Mutations in a nanobody designed against ribonuclease VapC

The target is ribonuclease VapC from Pseudomonadota: MRYVDTSVLLAYLTPEAGSLAAETFMVSSGEPLAISSWTEVELLSALGVKIRTRQLSKVSAHDVVDTYSRIVSPHLHRIDVDDADHRQAVILLEGWRTTLRASDGLHLAIAAAHEATVFTFDRGMASAGAMLGIPVQLLA

The starting nanobody, numbered sequentially along its chain: QVQLQESGGGLVQPGGSLRLSCAASGDISNAVYVGWYRQSPGKQRELVATILRIGTPIHVYSVKGRFTISRENAKNAWYLQMNSLKPEDTGVYYCHAYWSSGTESWGQGTQVTVSS

The predicted pose of the binder on its target:
Amino acid sequence: MRYVDTSVLLAYLTPEAGSLAAETFMVSSGEPLAISSWTEVELLSALGVKIRTRQLSKVSAHDVVDTYSRIVSPHLHRIDVDDADHRQAVILLEGWRTTLRASDGLHLAIAAAHEATVFTFDRGMASAGAMLGIPVQLLA
Amino acid sequence: QVQLQESGGGLVQPGGSLRLSCAASGDISNAVYVGWYRQSPGKQRELVATILRIGTPIHVYSVKGRFTISRENAKNAWYLQMNSLKPEDTGVYYCHAYWSSGTESWGQGTQVTVSS
């Protein structure tokens, strides 16, 4: 299972420097692509940032949400997040050996519980995965 | 309701190219996305490519590198450039458009046959 980080999903749906790499990954053949309910929360939050920084209009952000729900999400395996995932995220952050933020720690916890490899543009997440023994692949 | 008509289908040899066109009877500038689906014999209709109003193309399966979607709002049209065609690409290709109202339109389909 290939767990898609929010940074990759956002680059797939909106114009970003990583958009070509994100598209190449998202349309590649292989194991099923997955996201979680946490990924969807972060997608909406990230669109809000783009609106406030004038990178995207509110109308265009609604278009992205419509496109995601109608076109993209039906082809993704959606993982439900539970309290065990939150407890595991606490364990992963304990000891403060990584630069993970809470949101990234939760992604790693979810992916580990489903034996999934995380795919991300975030170097800090990739470094944390290597340190914690969780498969994380950095996209270029 | 906006009417859609495909053109550019036909018979082509493996490795060949085709350019599909969709002509709309009305304004598509406000369509959230427009796109192409295909249906192979005995299979369900599947997405090939879509392109958002903001110009972002979305490919949800592996035709990228061979197929390119484009959109011309001023001409109420969009296109699918299909290169390096394979027998597996054989099917009926439908153009499709979606608006934020929930309204959508489908073309009647154009046959693409890739055969030696």

All structures and effects described here are computed, and none has been confirmed by experiment.

1. In the nanobody's CDR2, Ile54 rests against the target's Ser60 and Pro57 only grazes its Glu23. What does Ile54Leu/Pro57Lys do? Prediction: Predicted binding is improved, and this mutant becomes the parent for further mutations. Leu54 keeps Ser60 and reaches the target's Pro15, while Lys57 remains marginal. Elsewhere, nanobody Tyr61 gains target Ser28, Tyr33 loses target Thr67, and Leu52 loses target Val64. Leucine's shape may fit better, but the two mutations cannot be credited separately.

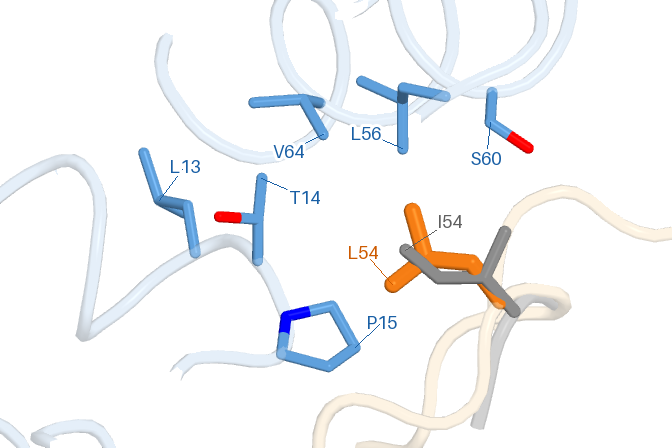
Ile54Leu, with the old side chain in gray, the new one in orange and target residues, including Pro15 and Ser60, in blue. Dashes in these pictures mark polar contacts in a single prediction; only those that persist from model to model count as bonds in the text.

2. Arg53 in CDR2 forms a salt bridge with the target's Asp63. How does Arg53Tyr fare? Prediction: The mutant is much less likely to bind, by the model, which finds no reliable placement for it. Tyrosine has no positive charge to offer the aspartate, so the lost salt bridge is the likely cause. The parent keeps Arg53.

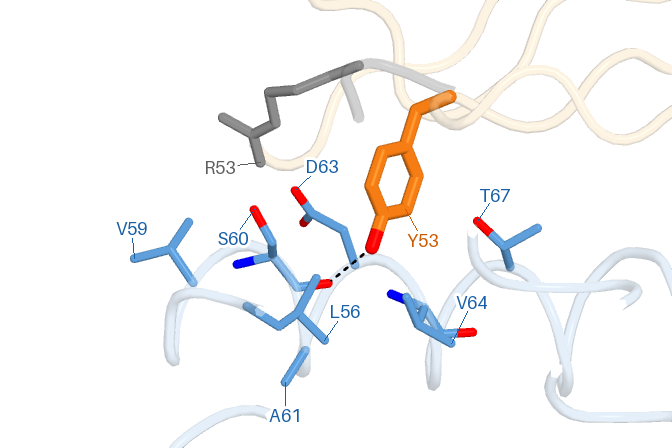
Arg53Tyr near the target's Ser60, Asp63 and Val64.

3. Val32 in CDR1 lies against target Asp63, and Leu52 in CDR2 against target Thr67. What follows from Val32Lys/Leu52Ser? Prediction: Predicted binding is greatly reduced, and the pair is dropped. The modelled complex is too uncertain to assign contacts. Both mutations exchange a hydrophobic side chain for a polar one, which may weaken packing against the target helix, though either could be responsible.

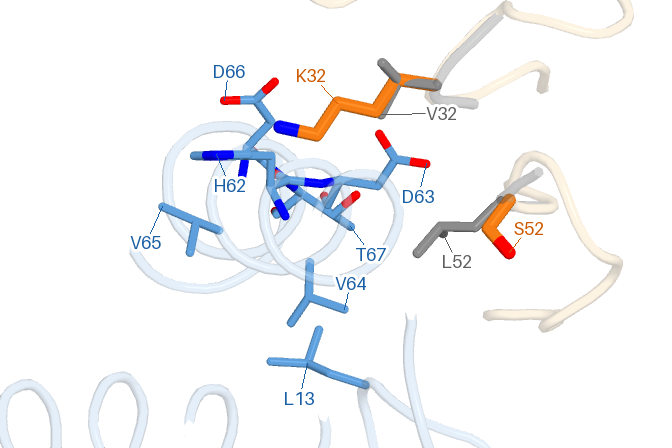
Val32Lys/Leu52Ser laid onto the parent's pose, near target Asp63, Val64 and Thr67.

4. Thr56 in CDR2 touches the target's Leu13 and hydrogen bonds to its backbone. What is the effect of Thr56Met? Prediction: It is expected to enhance affinity and is carried forward. Met56 gives up the hydrogen bond but extends along target Leu13, Thr14 and Pro15. Nanobody Tyr33 regains Thr67, Leu54 meets target Leu56 and Tyr61 meets target Gly30, while His59 loses its hydrogen bond to target Glu23. The broader coverage by a long, flexible, nonpolar side chain probably outweighs the lost polar contacts.

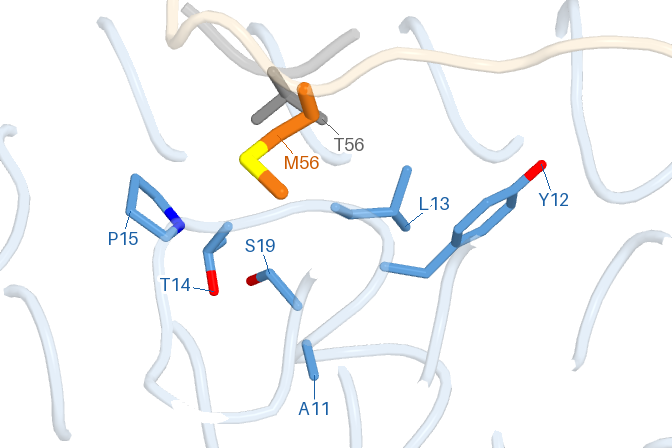
Thr56Met beside the target's Leu13, Thr14 and Pro15.

5. Leu52 in CDR2 contacts only Thr67 on the target. How does Leu52Met compare? Prediction: The model rates this mutant more likely to bind, and it becomes the parent. Met52 keeps Thr67 and adds target Leu13, Asp63 and Val64. Nanobody Thr50 also gains target Ile71, while Tyr61 leaves Gly30. Being unbranched and longer, methionine seems to reach into a largely hydrophobic space that leucine leaves partly empty.

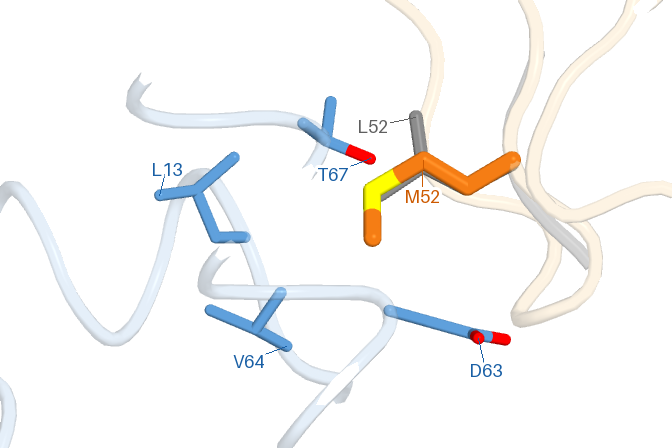
Leu52Met among the target's Leu13, Asp63, Val64 and Thr67.

6. With Met52 and Met56 in place, Arg53 still pairs with target Asp63. What does Arg53Tyr do in this setting? Prediction: Predicted binding is reduced, though less severely than before, and Arg53 stays. Tyr53 only brushes target Ser60 and Asp63, and nanobody Thr50 loses Ile71. The methionines may soften the loss, but the aromatic ring apparently cannot replace the charge pair.

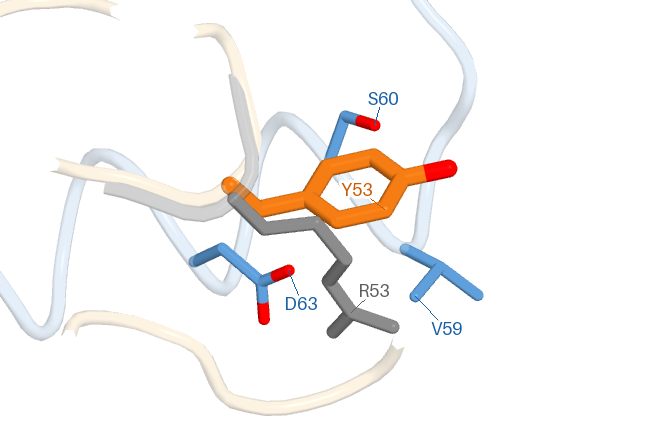
Arg53Tyr beside the target's Val59, Ser60 and Asp63.

7. Tyr98 in CDR3 leans on the target's Asp66 and Arg70. What happens when Tyr98Phe removes its hydroxyl? Prediction: The mutation is expected to reduce affinity and is not kept. Phe98 touches the same residues, so the contacts do not explain the loss. The hydroxyl may simply suit these charged surroundings better than a bare ring.

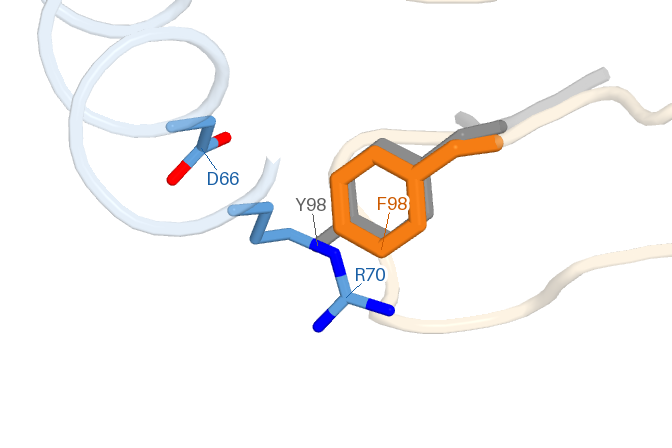
Tyr98Phe next to the target's Asp66 and Arg70.

8. What if Tyr98Asp puts a negative charge in place of the ring that lies on target Asp66 and Arg70? Prediction: Predicted binding is sharply reduced, so Tyr98 remains. Asp98 forms a salt bridge with Arg70, but the packing against Asp66 disappears, as does the hydrogen bond from nanobody Tyr33 to Arg70. The new charge pair apparently fails to repay these losses, and Asp66 may also repel the added carboxylate.

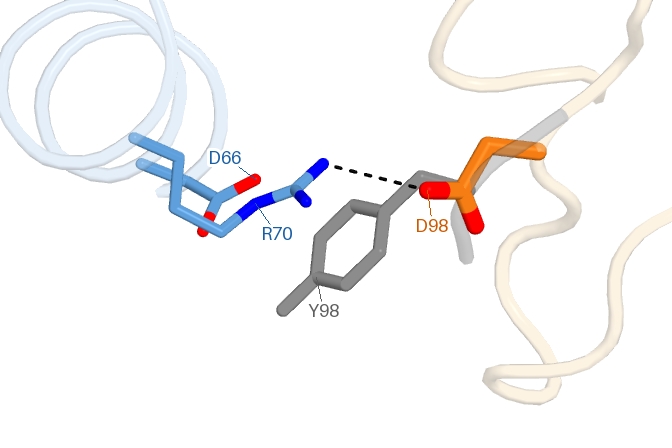
Tyr98Asp with the target's Asp66 and Arg70.

9. Tyr33 in CDR1 covers target Thr67 and Ile71 and hydrogen bonds to Arg70. How does the model respond to Tyr33Ser? Prediction: Binding becomes far less likely in the model, and the mutant is discarded. Ser33 still hydrogen bonds to Arg70 but reaches neither Thr67 nor Ile71. Nanobody Glu104 loses its salt bridge to Arg70, although His59 recovers its bond to Glu23. This suggests that the ring matters, both for covering the helix and perhaps for positioning Arg70.

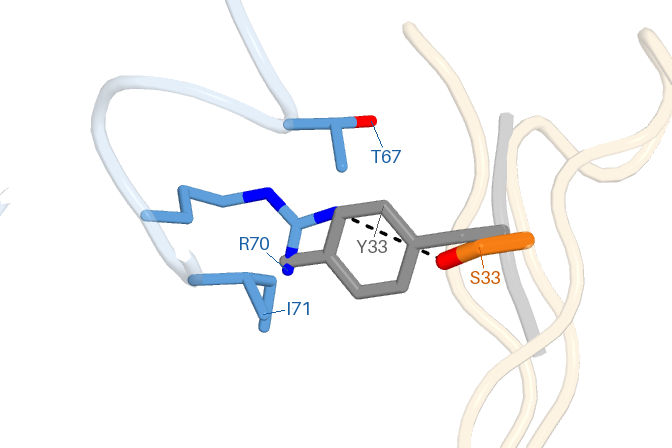
Tyr33Ser facing the target's Thr67, Arg70 and Ile71.

10. Ile58 in CDR2 sits against target Tyr12 and Ile71, while Ser100 in CDR3 just skims target Asp66. What comes of Ile58Val/Ser100Gly? Prediction: Predicted binding is essentially unchanged, and the parent is retained. Val58 holds both contacts and adds target Val72, and Gly100 stays at the fringe near Asp66. A slightly smaller hydrophobic residue appears acceptable at position 58, although opposing effects of the two mutations could be cancelling.

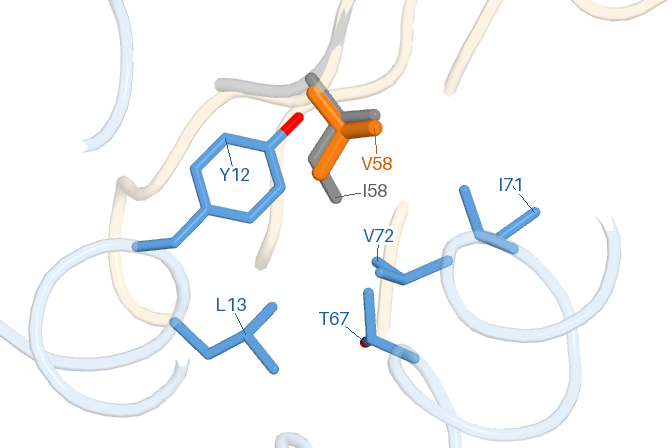
Ile58Val near the target's Tyr12, Ile71 and Val72.

11. Glu104 in CDR3 makes a salt bridge with the target's Arg70. What is the result of reversing its charge with Glu104Arg? Prediction: A large drop in affinity is expected, and Glu104 is kept. Arg104 places a positive charge close to Arg70, most likely turning an attraction into a repulsion.

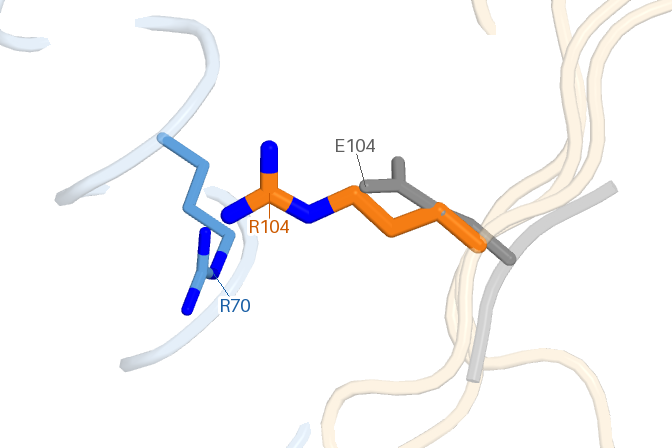
Glu104Arg and the target's Arg70.

12. Ile58 meets target Tyr12 and Ile71 with a branched, nonpolar side chain. How does Ile58Arg do there? Prediction: By the model, this mutant is much less likely to bind, and it goes no further. Arg58 still touches Tyr12, but both it and nanobody Thr50 are out of contact with Ile71. A long, charged side chain seems a poor match for a hydrophobic patch that accommodates isoleucine or valine.

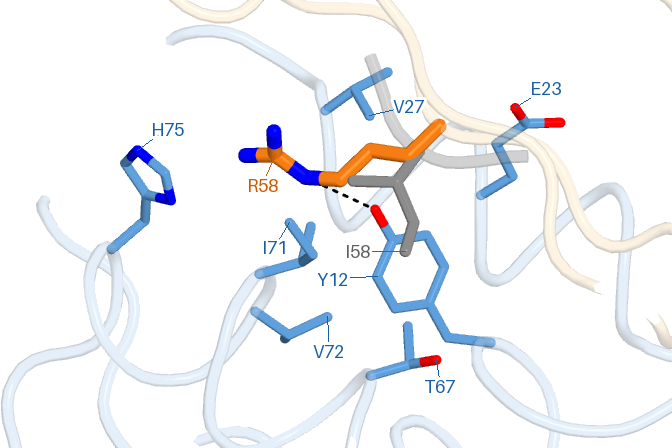
Ile58Arg amid the target's Tyr12, Glu23, Val27 and Ile71.

13. Thr50 in CDR2 touches the target's Ile71. What does Thr50Val, which swaps a hydroxyl for a methyl group, change? Prediction: Predicted binding stays about level, so the parent keeps threonine. Val50 makes the same contact with Ile71. The two side chains are similar in shape, which probably counts for more here than polarity.

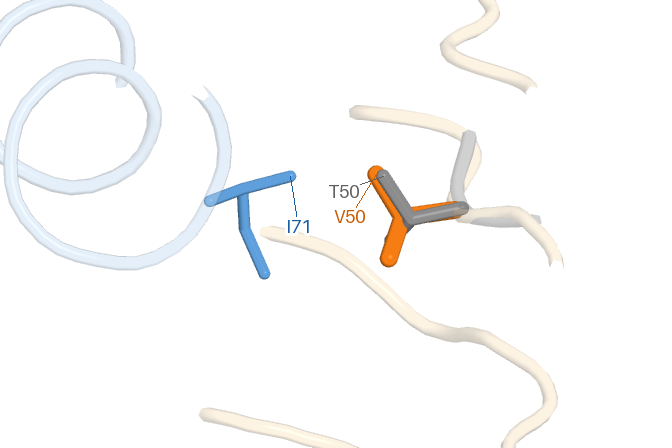
Thr50Val next to the target's Ile71.

14. Leu54 in CDR2 rests on the target's Leu56 and Ser60, and Ser100 in CDR3 lightly touches its Asp66. What about Leu54Tyr/Ser100Asp? Prediction: The pair is expected to reduce affinity substantially and is set aside. Tyr54 keeps Ser60 but loses Leu56, and Asp100 has no stable contact with the target, though nanobody His59 again bonds to Glu23. The ring may be too bulky, or the new acid may be repelled by Asp66; this mutant cannot distinguish the two.

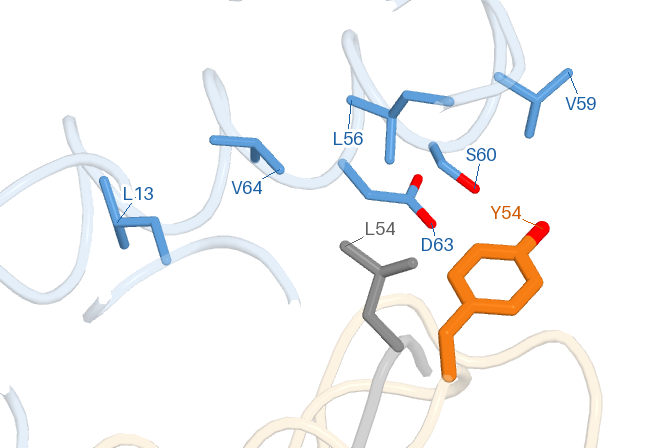
Leu54Tyr near the target's Leu56, Val59 and Ser60.

15. Arg53 is paired with target Asp63, and Ser100 sits at the edge of target Asp66. How does Arg53Gly/Ser100Val perform? Prediction: Predicted binding is strongly reduced, and neither mutation is adopted. Gly53 makes no lasting contact, and Val100 merely grazes Asp63. The missing salt bridge is a plausible cause, consistent with both Arg53Tyr mutants, but greater loop flexibility or the valine could contribute.

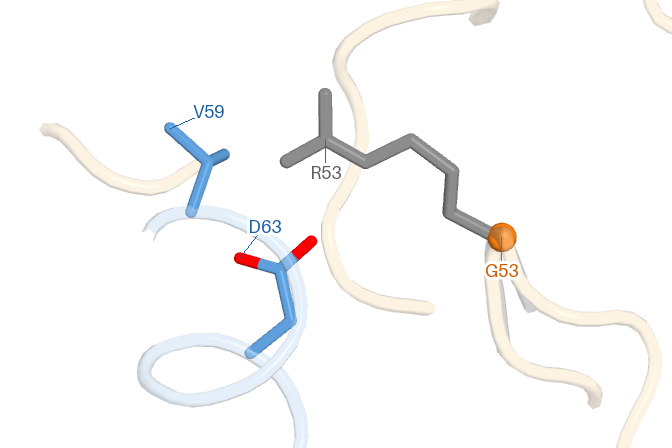
Arg53Gly beside the target's Val59 and Asp63.

16. Met52 nestles among target Leu13, Asp63, Val64 and Thr67. What happens with the larger side chain of Met52Trp? Prediction: The model finds binding far less likely, and Met52 stays. No dependable arrangement of the complex emerges. The rigid double ring is probably too large for a space that a flexible methionine can thread into.

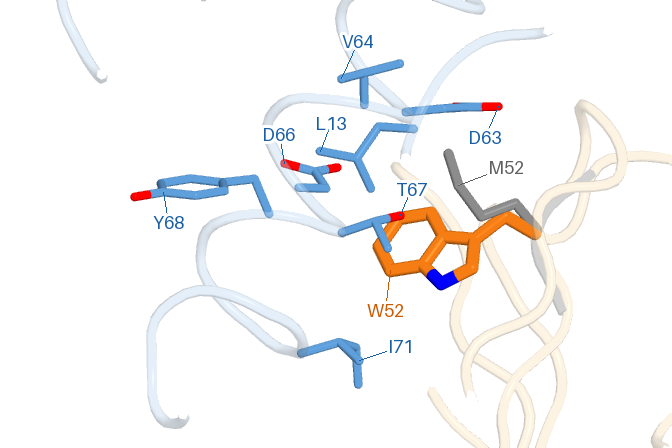
Met52Trp laid onto the parent's pose, near target Leu13, Asp63, Val64 and Thr67.

17. Tyr33 engages target Thr67, Arg70 and Ile71, and Arg53 engages target Asp63. What is the outcome of Tyr33Pro/Arg53Pro? Prediction: Expected affinity falls steeply, and the parent stands. The model cannot place this mutant on the target with confidence. Each mutation removes a side chain whose replacement is unfavorable in other mutants, and prolines may also distort CDR1 and CDR2.

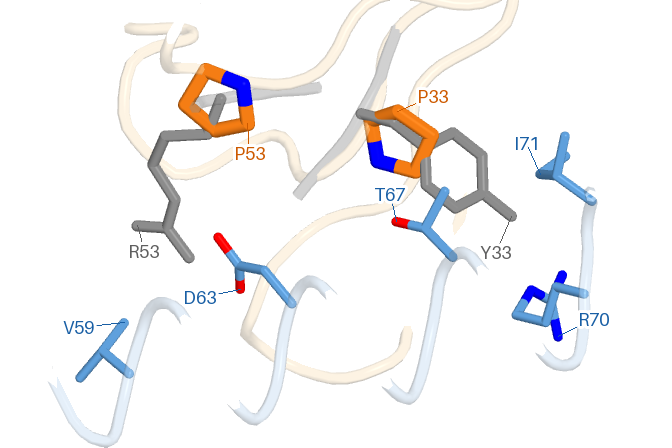
Tyr33Pro/Arg53Pro laid onto the parent's pose, near target Asp63, Thr67, Arg70 and Ile71.

18. Val32 touches target Asp63, while Met52 spans target Leu13, Asp63, Val64 and Thr67. What do the conservative swaps Val32Ile/Met52Leu produce? Prediction: Predicted binding is greatly reduced, and the pair is not carried forward. Ile32 keeps Asp63, but Leu52 retains only Thr67. Nanobody Tyr61 gains target Gly30 and Lys64 hydrogen bonds to the backbone of target Ser28, evidently without compensating. The loss agrees with the advantage of methionine in mutant 5, though Ile32 may add to it.

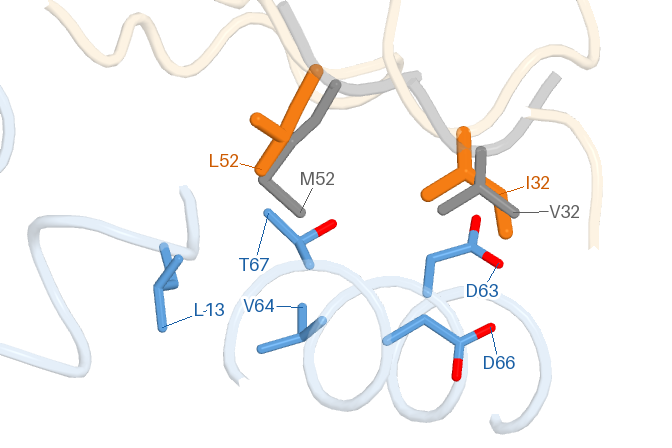
Val32Ile/Met52Leu near the target's Leu13, Asp63, Val64 and Thr67.

The best design overall is mutant 5, which carries Leu52Met/Ile54Leu/Thr56Met/Pro57Lys. It has a confidently modelled interface and is predicted to bind far better than the starting nanobody.

Its sequence is: QVQLQESGGGLVQPGGSLRLSCAASGDISNAVYVGWYRQSPGKQRELVATIMRLGMKIHVYSVKGRFTISRENAKNAWYLQMNSLKPEDTGVYYCHAYWSSGTESWGQGTQVTVSS

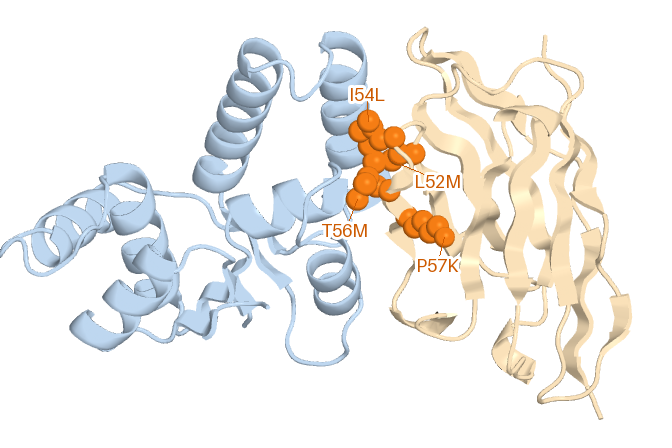
The final complex, with the target in pale blue, the nanobody in pale orange and the side chains that differ from the start as orange spheres.

What does this target want from a binder? The predictions favor close nonpolar packing by CDR2. Methionine at nanobody position 52 reaches between target Leu13 and the helix bearing Asp63, Val64 and Thr67, and methionine at 56 follows the target from Leu13 to Pro15. Leucine at 54 meets target Leu56 and Ser60, although its benefit is not separated from that of Lys57. Isoleucine or valine at 58 suits target Tyr12 and Ile71, and threonine or valine serves at 50. Framework Tyr61 and Lys64 add contacts around target Ser28, but their importance is untested.

The predictions also favor matched charges and tyrosines along the target helix: Arg53 for the target's Asp63, Glu104 for its Arg70, Tyr33 across Thr67, Arg70 and Ile71, and Tyr98 against Asp66 and Arg70. They argue against losing either salt bridge, bringing a positive charge up to Arg70, replacing the tyrosines with small residues, or removing the hydroxyl of Tyr98. In the hydrophobic sites, they disfavor arginine at 58 and, at 52, both bulky tryptophan and the shorter reach of leucine.